# A nanobody against an outer membrane β-barrel protein

The target is an outer membrane protein beta-barrel domain-containing protein from Sphingobacteriaceae.

Target sequence: MKKTIKLLTAASAIALLFSVTETKAQDSQAWRLGVGLNGGVGTKDPYGFVLGGDVKLQKDLAGPVSLTLASGFNHFFVKDEFKDTQNDLPYNVVPLKAGVKAFLSKNFYVSGELGAGFGTDDWSETSFVWSPSIGWAFTNGLDIGVKYEDYTKYDPTKQVALRIAYGFNLSK

Starting nanobody, numbered sequentially rather than by an antibody scheme: QVQLQESGGGLVQAGGSLRLSCAASGSISGVYITTWYRQAPGKQREWVATMFRKGNTLYASSVEGRFTLSRDNAKNTVYLQMNSLKPEDTAVYYCNLERDSTDYWGQGTQVTVSS

Folding the sequences together gives this model.
Amino acid sequence: MKKTIKLLTAASAIALLFSVTETKAQDSQAWRLGVGLNGGVGTKDPYGFVLGGDVKLQKDLAGPVSLTLASGFNHFFVKDEFKDTQNDLPYNVVPLKAGVKAFLSKNFYVSGELGAGFGTDDWSETSFVWSPSIGWAFTNGLDIGVKYEDYTKYDPTKQVALRIAYGFNLSK
Amino acid sequence: QVQLQESGGGLVQAGGSLRLSCAASGSISGVYITTWYRQAPGKQREWVATMFRKGNTLYASSVEGRFTLSRDNAKNTVYLQMNSLKPEDTAVYYCNLERDSTDYWGQGTQVTVSS
């Protein structure tokens, strides 16, 4: 029940975000596609380095707000001290997240994402994920951000990560 | 209706051992996920260990190497073997079973470790 409610809430939020994108287009209402590389650290044992990649679709709205839809892959490496122990359990996850990016200045933004993380290992299950972040998006397409990401199904599957991405303006 | 019965708690001296049991009664059968949590007075509930459906395990760093999960599928029971107990392990231990996105909780068993 609680997991179904979390998934339905995430799906509803995603649907609401996409329904607002039907506003009439303006010059500032571009569609953008970003490809990102993520390097992070797990905030709890047994996880250390976290490596990932993502693809993020972005719809710029009127004003400083953009909607995002992202998916990708993250690998949580087990720290060396826990290898060959009962905690030697790497975590692999495919997130599907919807989010909002709000620019506080020309380049600086704050963002929040939420959605589902689909574990790809046979032991792992779908997790609710949420991720606040800040970042800098430059006119040349470079986007550099820092995020906290929490896959809530399991206690240790949390990270702080640096994202470096390049975005393409699809409306041009 | 499924009910969980936690047992095996008690008073033990530091360095001692206890084995907690989490047994499901009723119509629950098959493969499930078992998670142990603990809560000491005045502290937030903390995750202790999880056994996944395939038998893989994860442990909190505070208990790794000292606590071991095991499962008896014939009895629908998961055990938490607690060795080298410390006074810091004193808490009420709770078992959670999850199957088909449904969580079942026990009422807890007290573990007290004296110095």

Every structure and effect on binding here is a computed estimate, plausible perhaps, but not measured.

## The CDR2 contacts and the CDR3 salt bridges

Problem 1. The starting design is the first reference. Its Y59, in CDR2, lies against target Q86 and N87, hydrogen bonding to both. Its E98, in CDR3, forms salt bridges with target K3 and K153. What do you predict Y59F and E98R together do to complex formation?

Solution. Complex formation is predicted to be strongly disfavoured, and the reference stays. No reliable pose emerges. Arginine probably repels the two lysines, while phenylalanine lacks tyrosine's hydroxyl; either change could contribute.

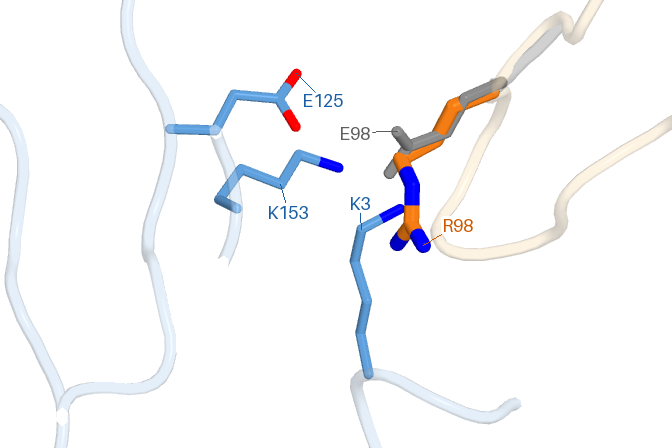
E98R overlaid on the reference pose near target K3, E125 and K153, with the old side chain gray, the new one orange and target residues blue. In every panel, a dashed line is a polar contact in that particular model; the discussion ignores those that don't recur across predictions.

Problem 2. Binder F52, in CDR2, rests on target L89, W123 and Y154. Is a colleague right to expect poorer binding from F52W?

Solution. Yes, predicted binding is weaker, so F52 stays. Tryptophan reaches the same residues, but the binder shifts, suggesting that this hydrophobic patch does not easily accommodate the larger ring.

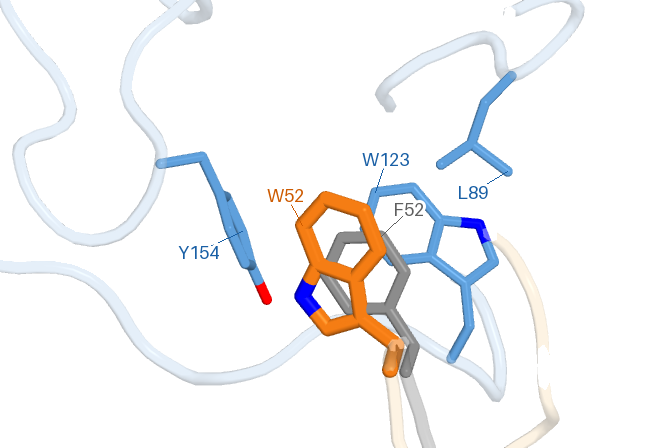
F52W beside target L89, W123 and Y154.

Problem 3. How would binding shift with Y59W, at the contact with target Q86 and N87, plus E98Q, at the salt bridges to target K3 and K153?

Solution. It is predicted to weaken greatly, and neither change is kept. The binder cannot be placed with confidence. Neutral glutamine cannot form salt bridges, and tryptophan may crowd the target loop, but their effects are not separated.

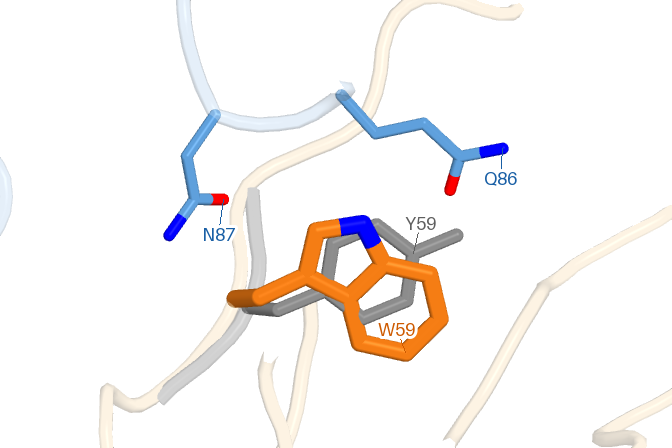
Y59W overlaid on the reference pose near target Q86 and N87.

Problem 4. Binder F52 still sits against target L89, W123 and Y154. What outcome do you predict for F52M?

Solution. Complex formation is predicted to be favoured, and this variant becomes the reference. Methionine touches W123 and Y154, with L89 also in reach in later models. Since it gains no new partner, its flexible hydrophobic chain may simply fit better than a rigid ring.

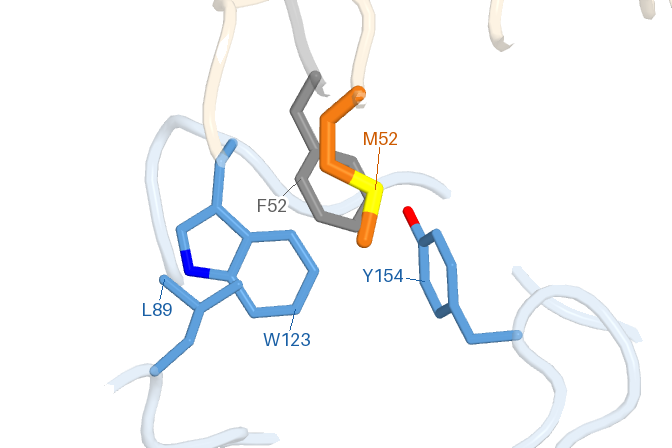
F52M beside target L89, W123 and Y154.

Problem 5. Binder I33, in CDR1, touches target E125, and binder E98 pairs with target K3 and K153. A colleague expects I33S with E98R to bind more poorly. Do you agree?

Solution. Your colleague matches the prediction: binding is far weaker, and the reference stands. There is no dependable pose. Every variant lacking E98 fares badly, which suggests that its negative charge matters, although each carries a second change.

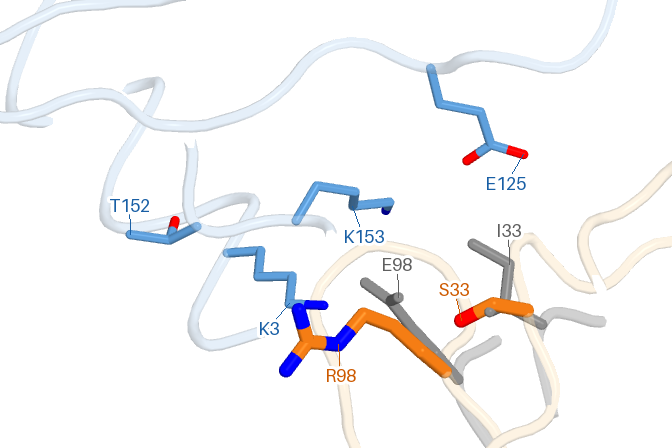
E98R and I33S overlaid on the reference pose near target K3, E125, T152 and K153.

## Along CDR2 and out to the CDR3 loop

Problem 6. Binder T50, in CDR2, makes no consistent contact with the target. How would binding shift with T50N?

Solution. It is predicted to weaken, so T50 remains. Asparagine only grazes target Y154, and that contact does not explain the loss.

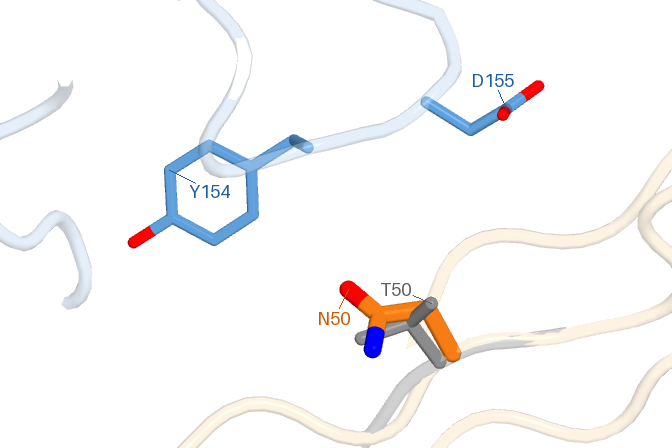
T50N beside target Y154 and D155.

Problem 7. Binder N56, in CDR2, lies on target L89 and W123, while binder D100, in CDR3, has no regular target partner. What do you predict for N56G with D100E?

Solution. Complex formation is predicted to be heavily disfavoured, and both changes are dropped. The binder's placement becomes uncertain. Glycine removes a contacting side chain and may loosen CDR2, though a cost from D100E cannot be excluded.

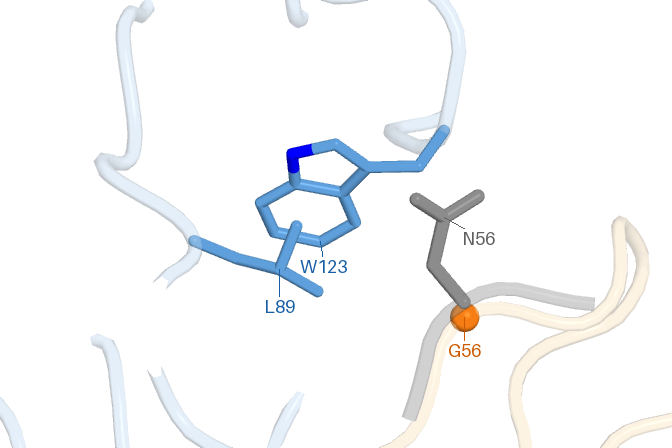
N56G beside target L89 and W123.

Problem 8. In CDR2, L58 nestles among target P46, L89 and P156. Binder Y59 touches target Q86 and N87, with a backbone hydrogen bond to the latter. Would L58E with Y59W bind more poorly, as a colleague thinks?

Solution. Yes, computed binding is far poorer, and the reference is unchanged. No convincing pose is found. Burying a charge among nonpolar residues is probably costly, and the bulky tryptophan may add to the difficulty.

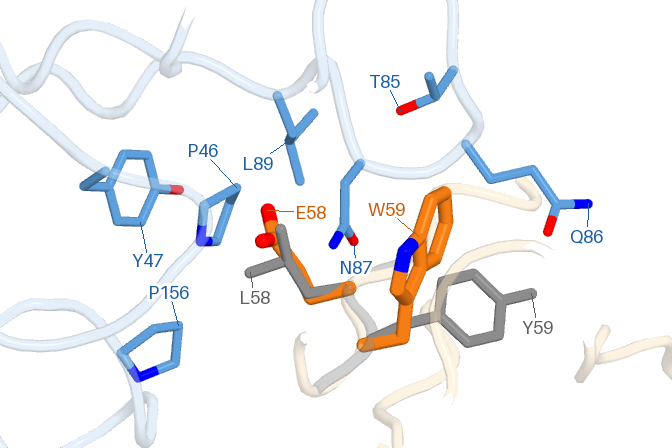
L58E and Y59W overlaid on the reference pose near target P46, Q86, N87, L89 and P156.

Problem 9. Binder Y59 lies along target Q86 and N87, while S101, in CDR3, just brushes target M1, K3 and T4. How would binding shift with Y59L and S101W?

Solution. It is predicted to strengthen, and both changes enter the reference. Leucine preserves the packing and the backbone hydrogen bond to target N87, so these need no aromatic ring. Tryptophan finds no stable contact here, and binder E98 loses its packing against target K153. The contacts do not explain the gain or show which change provides it.

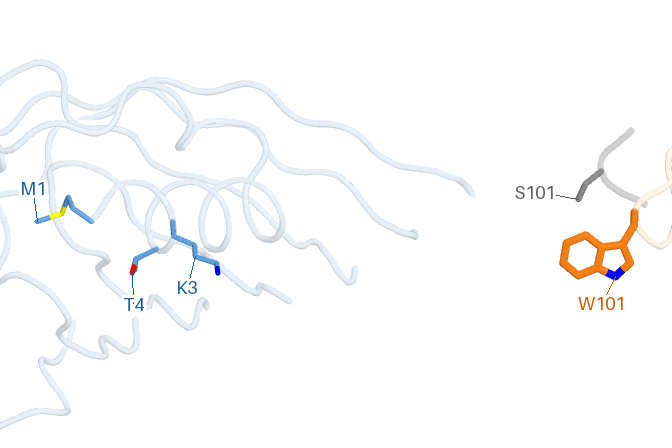
S101W beside target M1, K3 and T4.

## Around target L89, W123 and E125

Problem 10. Binder I33 touches target E125, and binder M52 meets target L89, W123 and Y154. What do you predict for I33A with M52F?

Solution. Complex formation is predicted to be roughly unaffected, and the reference is retained. Alanine loses hold of the target, while phenylalanine keeps methionine's partners. The pose moves: binder R53 loses its salt bridge to target E125, which binder Y32 now touches, and binder K54 leaves target W123 and gains a salt bridge to target D122. These gains and losses may cancel.

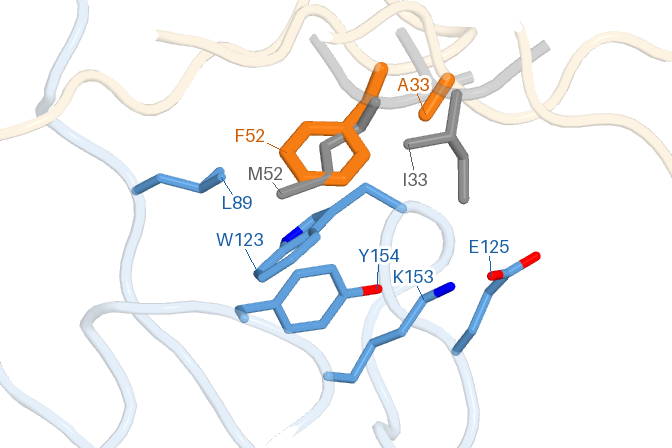
M52F and I33A beside target L89, W123, E125, K153 and Y154.

Problem 11. Binder N56 rests on target L89 and W123, and binder L59 on target Q86 and N87. A colleague expects N56K with L59V to bind more poorly. What is your opinion?

Solution. Predicted binding is in fact stronger, making this the new reference. Lysine keeps both partners, perhaps laying its long hydrocarbon stem across them. Valine retains the contact with target Q86 and the backbone bond to N87, and binder E98 again packs against target K153. Neither change can take the credit alone.

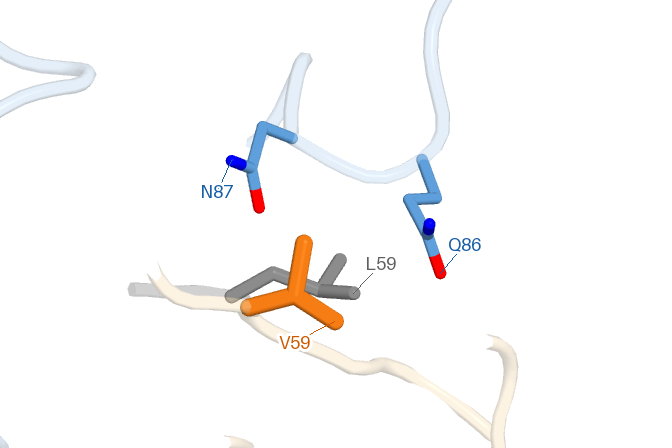
L59V beside target Q86 and N87.

Problem 12. Binder L58 contacts target P46, N87, L89 and P156, while binder V59 touches target Q86 and bonds through its backbone to N87. How would binding shift with L58P and V59F?

Solution. It is predicted to weaken sharply, so neither is adopted. The model settles on no trustworthy pose. Proline may distort the backbone beside that hydrogen bond, and phenylalanine may fit less well than valine.

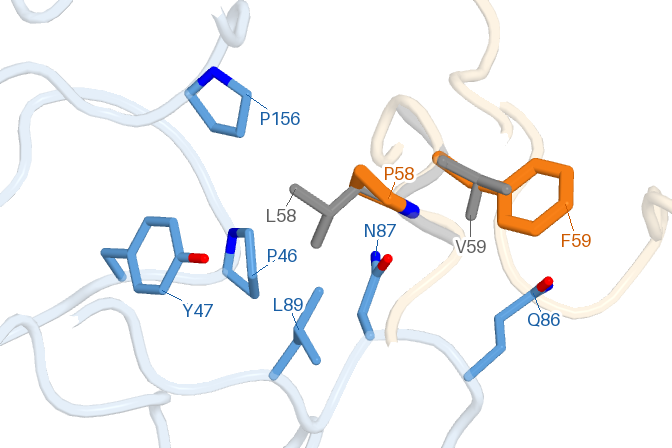
L58P and V59F overlaid on the reference pose near target P46, Q86, N87, L89 and P156.

Problem 13. Binder I33 now lies against target E125 and K153. What outcome do you predict for I33F?

Solution. Complex formation is predicted to be disfavoured, and I33 stays. The ring touches target K153 and Y154 but leaves E125. Packing is also lost between binder E98 and target K153, and between binder W101 and target T126 and S127, its partners in the reference. The larger side chain may be nudging CDR3 away.

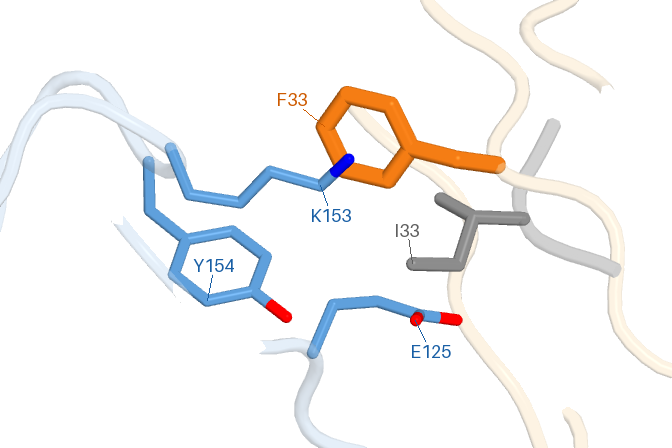
I33F beside target E125, K153 and Y154.

Problem 14. Binder M52 sits on target L89, W123 and Y154, and binder V59 adjoins target Q86 and N87. Is a colleague right to expect poorer binding from M52Y with V59N?

Solution. Yes, modelled binding is much poorer, and the reference holds. With no reliable pose, the cause is uncertain. Tyrosine may crowd the patch as tryptophan seems to, and asparagine may support the extended backbone less well than valine.

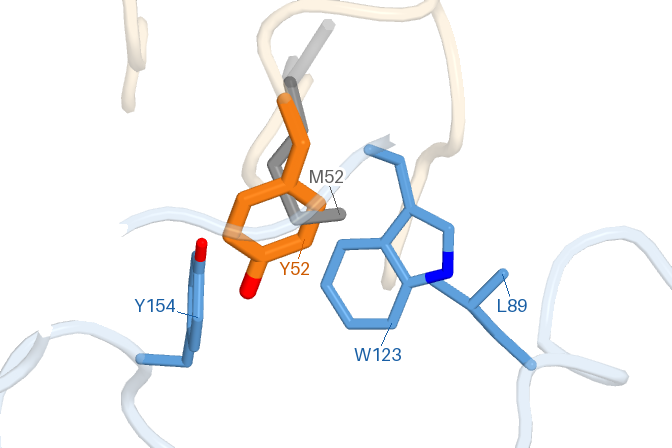
M52Y overlaid on the reference pose near target L89, W123 and Y154.

Problem 15. Binder L58 is surrounded by target P46, N87, L89 and P156. How would binding shift with L58D alone?

Solution. It is predicted to fall steeply, so leucine stays. No well-defined complex results. This single change shows that the position matters by itself, probably because a short, charged side chain cannot replace leucine in a mostly nonpolar hollow.

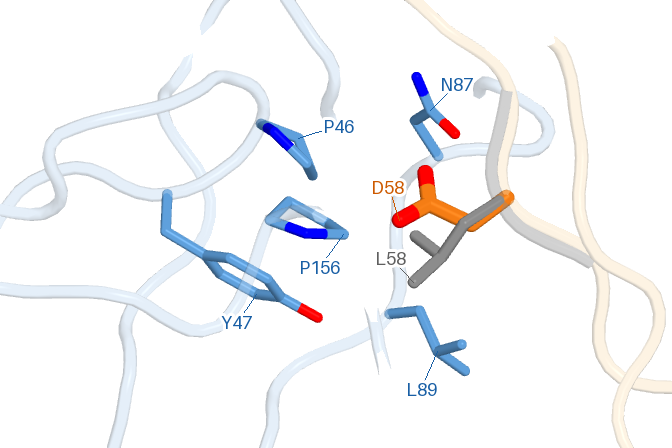
L58D overlaid on the reference pose near target P46, Y47, N87, L89 and P156.

Problem 16. Binder R53, in CDR2, leans on target W123 and forms a salt bridge with target E125. What do you predict for R53E?

Solution. Complex formation is predicted to be strongly disfavoured, and R53 is kept. Glutamate still touches target E125, so repulsion probably replaces attraction. Binder I33 also loses that residue. New hydrogen bonds, from binder K54 to the target D122 backbone and from binder T57 to target Q86, do not appear to compensate.

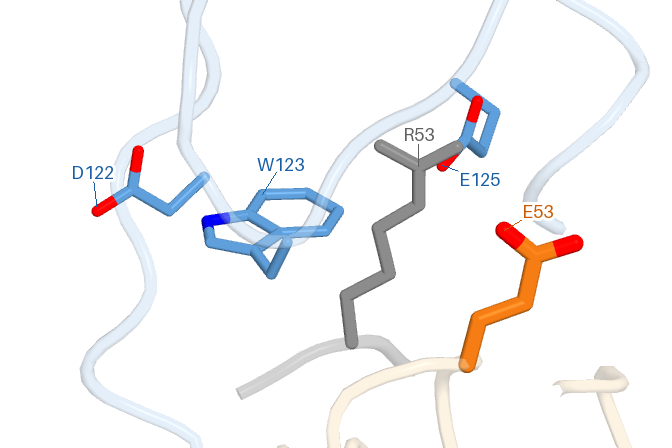
R53E beside target D122, W123 and E125.

## The whole interface

The best design comes from trial 11 and carries F52M, N56K, Y59V and S101W relative to the start. It is predicted to bind far better than the starting nanobody, with a confidently modelled interface.

Final sequence: QVQLQESGGGLVQAGGSLRLSCAASGSISGVYITTWYRQAPGKQREWVATMMRKGKTLVASSVEGRFTLSRDNAKNTVYLQMNSLKPEDTAVYYCNLERDWTDYWGQGTQVTVSS

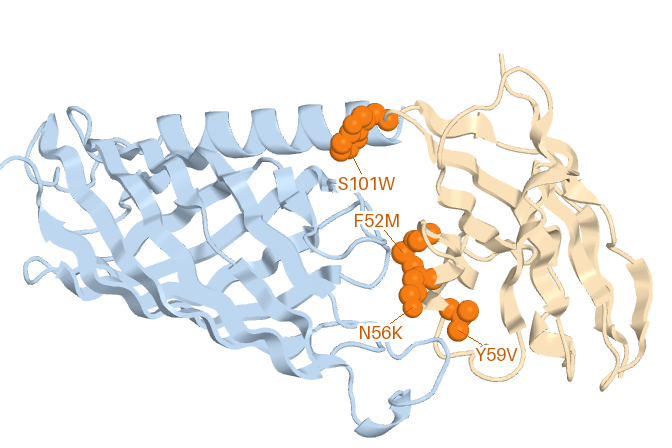
The final complex, with the target pale blue, the binder pale orange and side chains that differ from the start as orange spheres.

The predictions favour an interface carried mainly by CDR2. Binder position 58 suits leucine, set against target P46, L89 and P156. Position 52 suits flexible, hydrophobic methionine against target L89, W123 and Y154. Position 59 does well with an aliphatic residue that keeps the backbone bond to target N87, and positions 56 and 101 accept lysine and tryptophan, though this evidence comes from paired changes.

Around that core, the predictions favour complementary charges: binder R53 opposite target E125 and, less certainly, binder E98 opposite target K153. They argue against acids at binder positions 53 and 58, tryptophan at 52, phenylalanine at 33 and asparagine at 50. Paired trials also suggest avoiding glycine at 56, proline at 58 and loss of the negative charge at 98.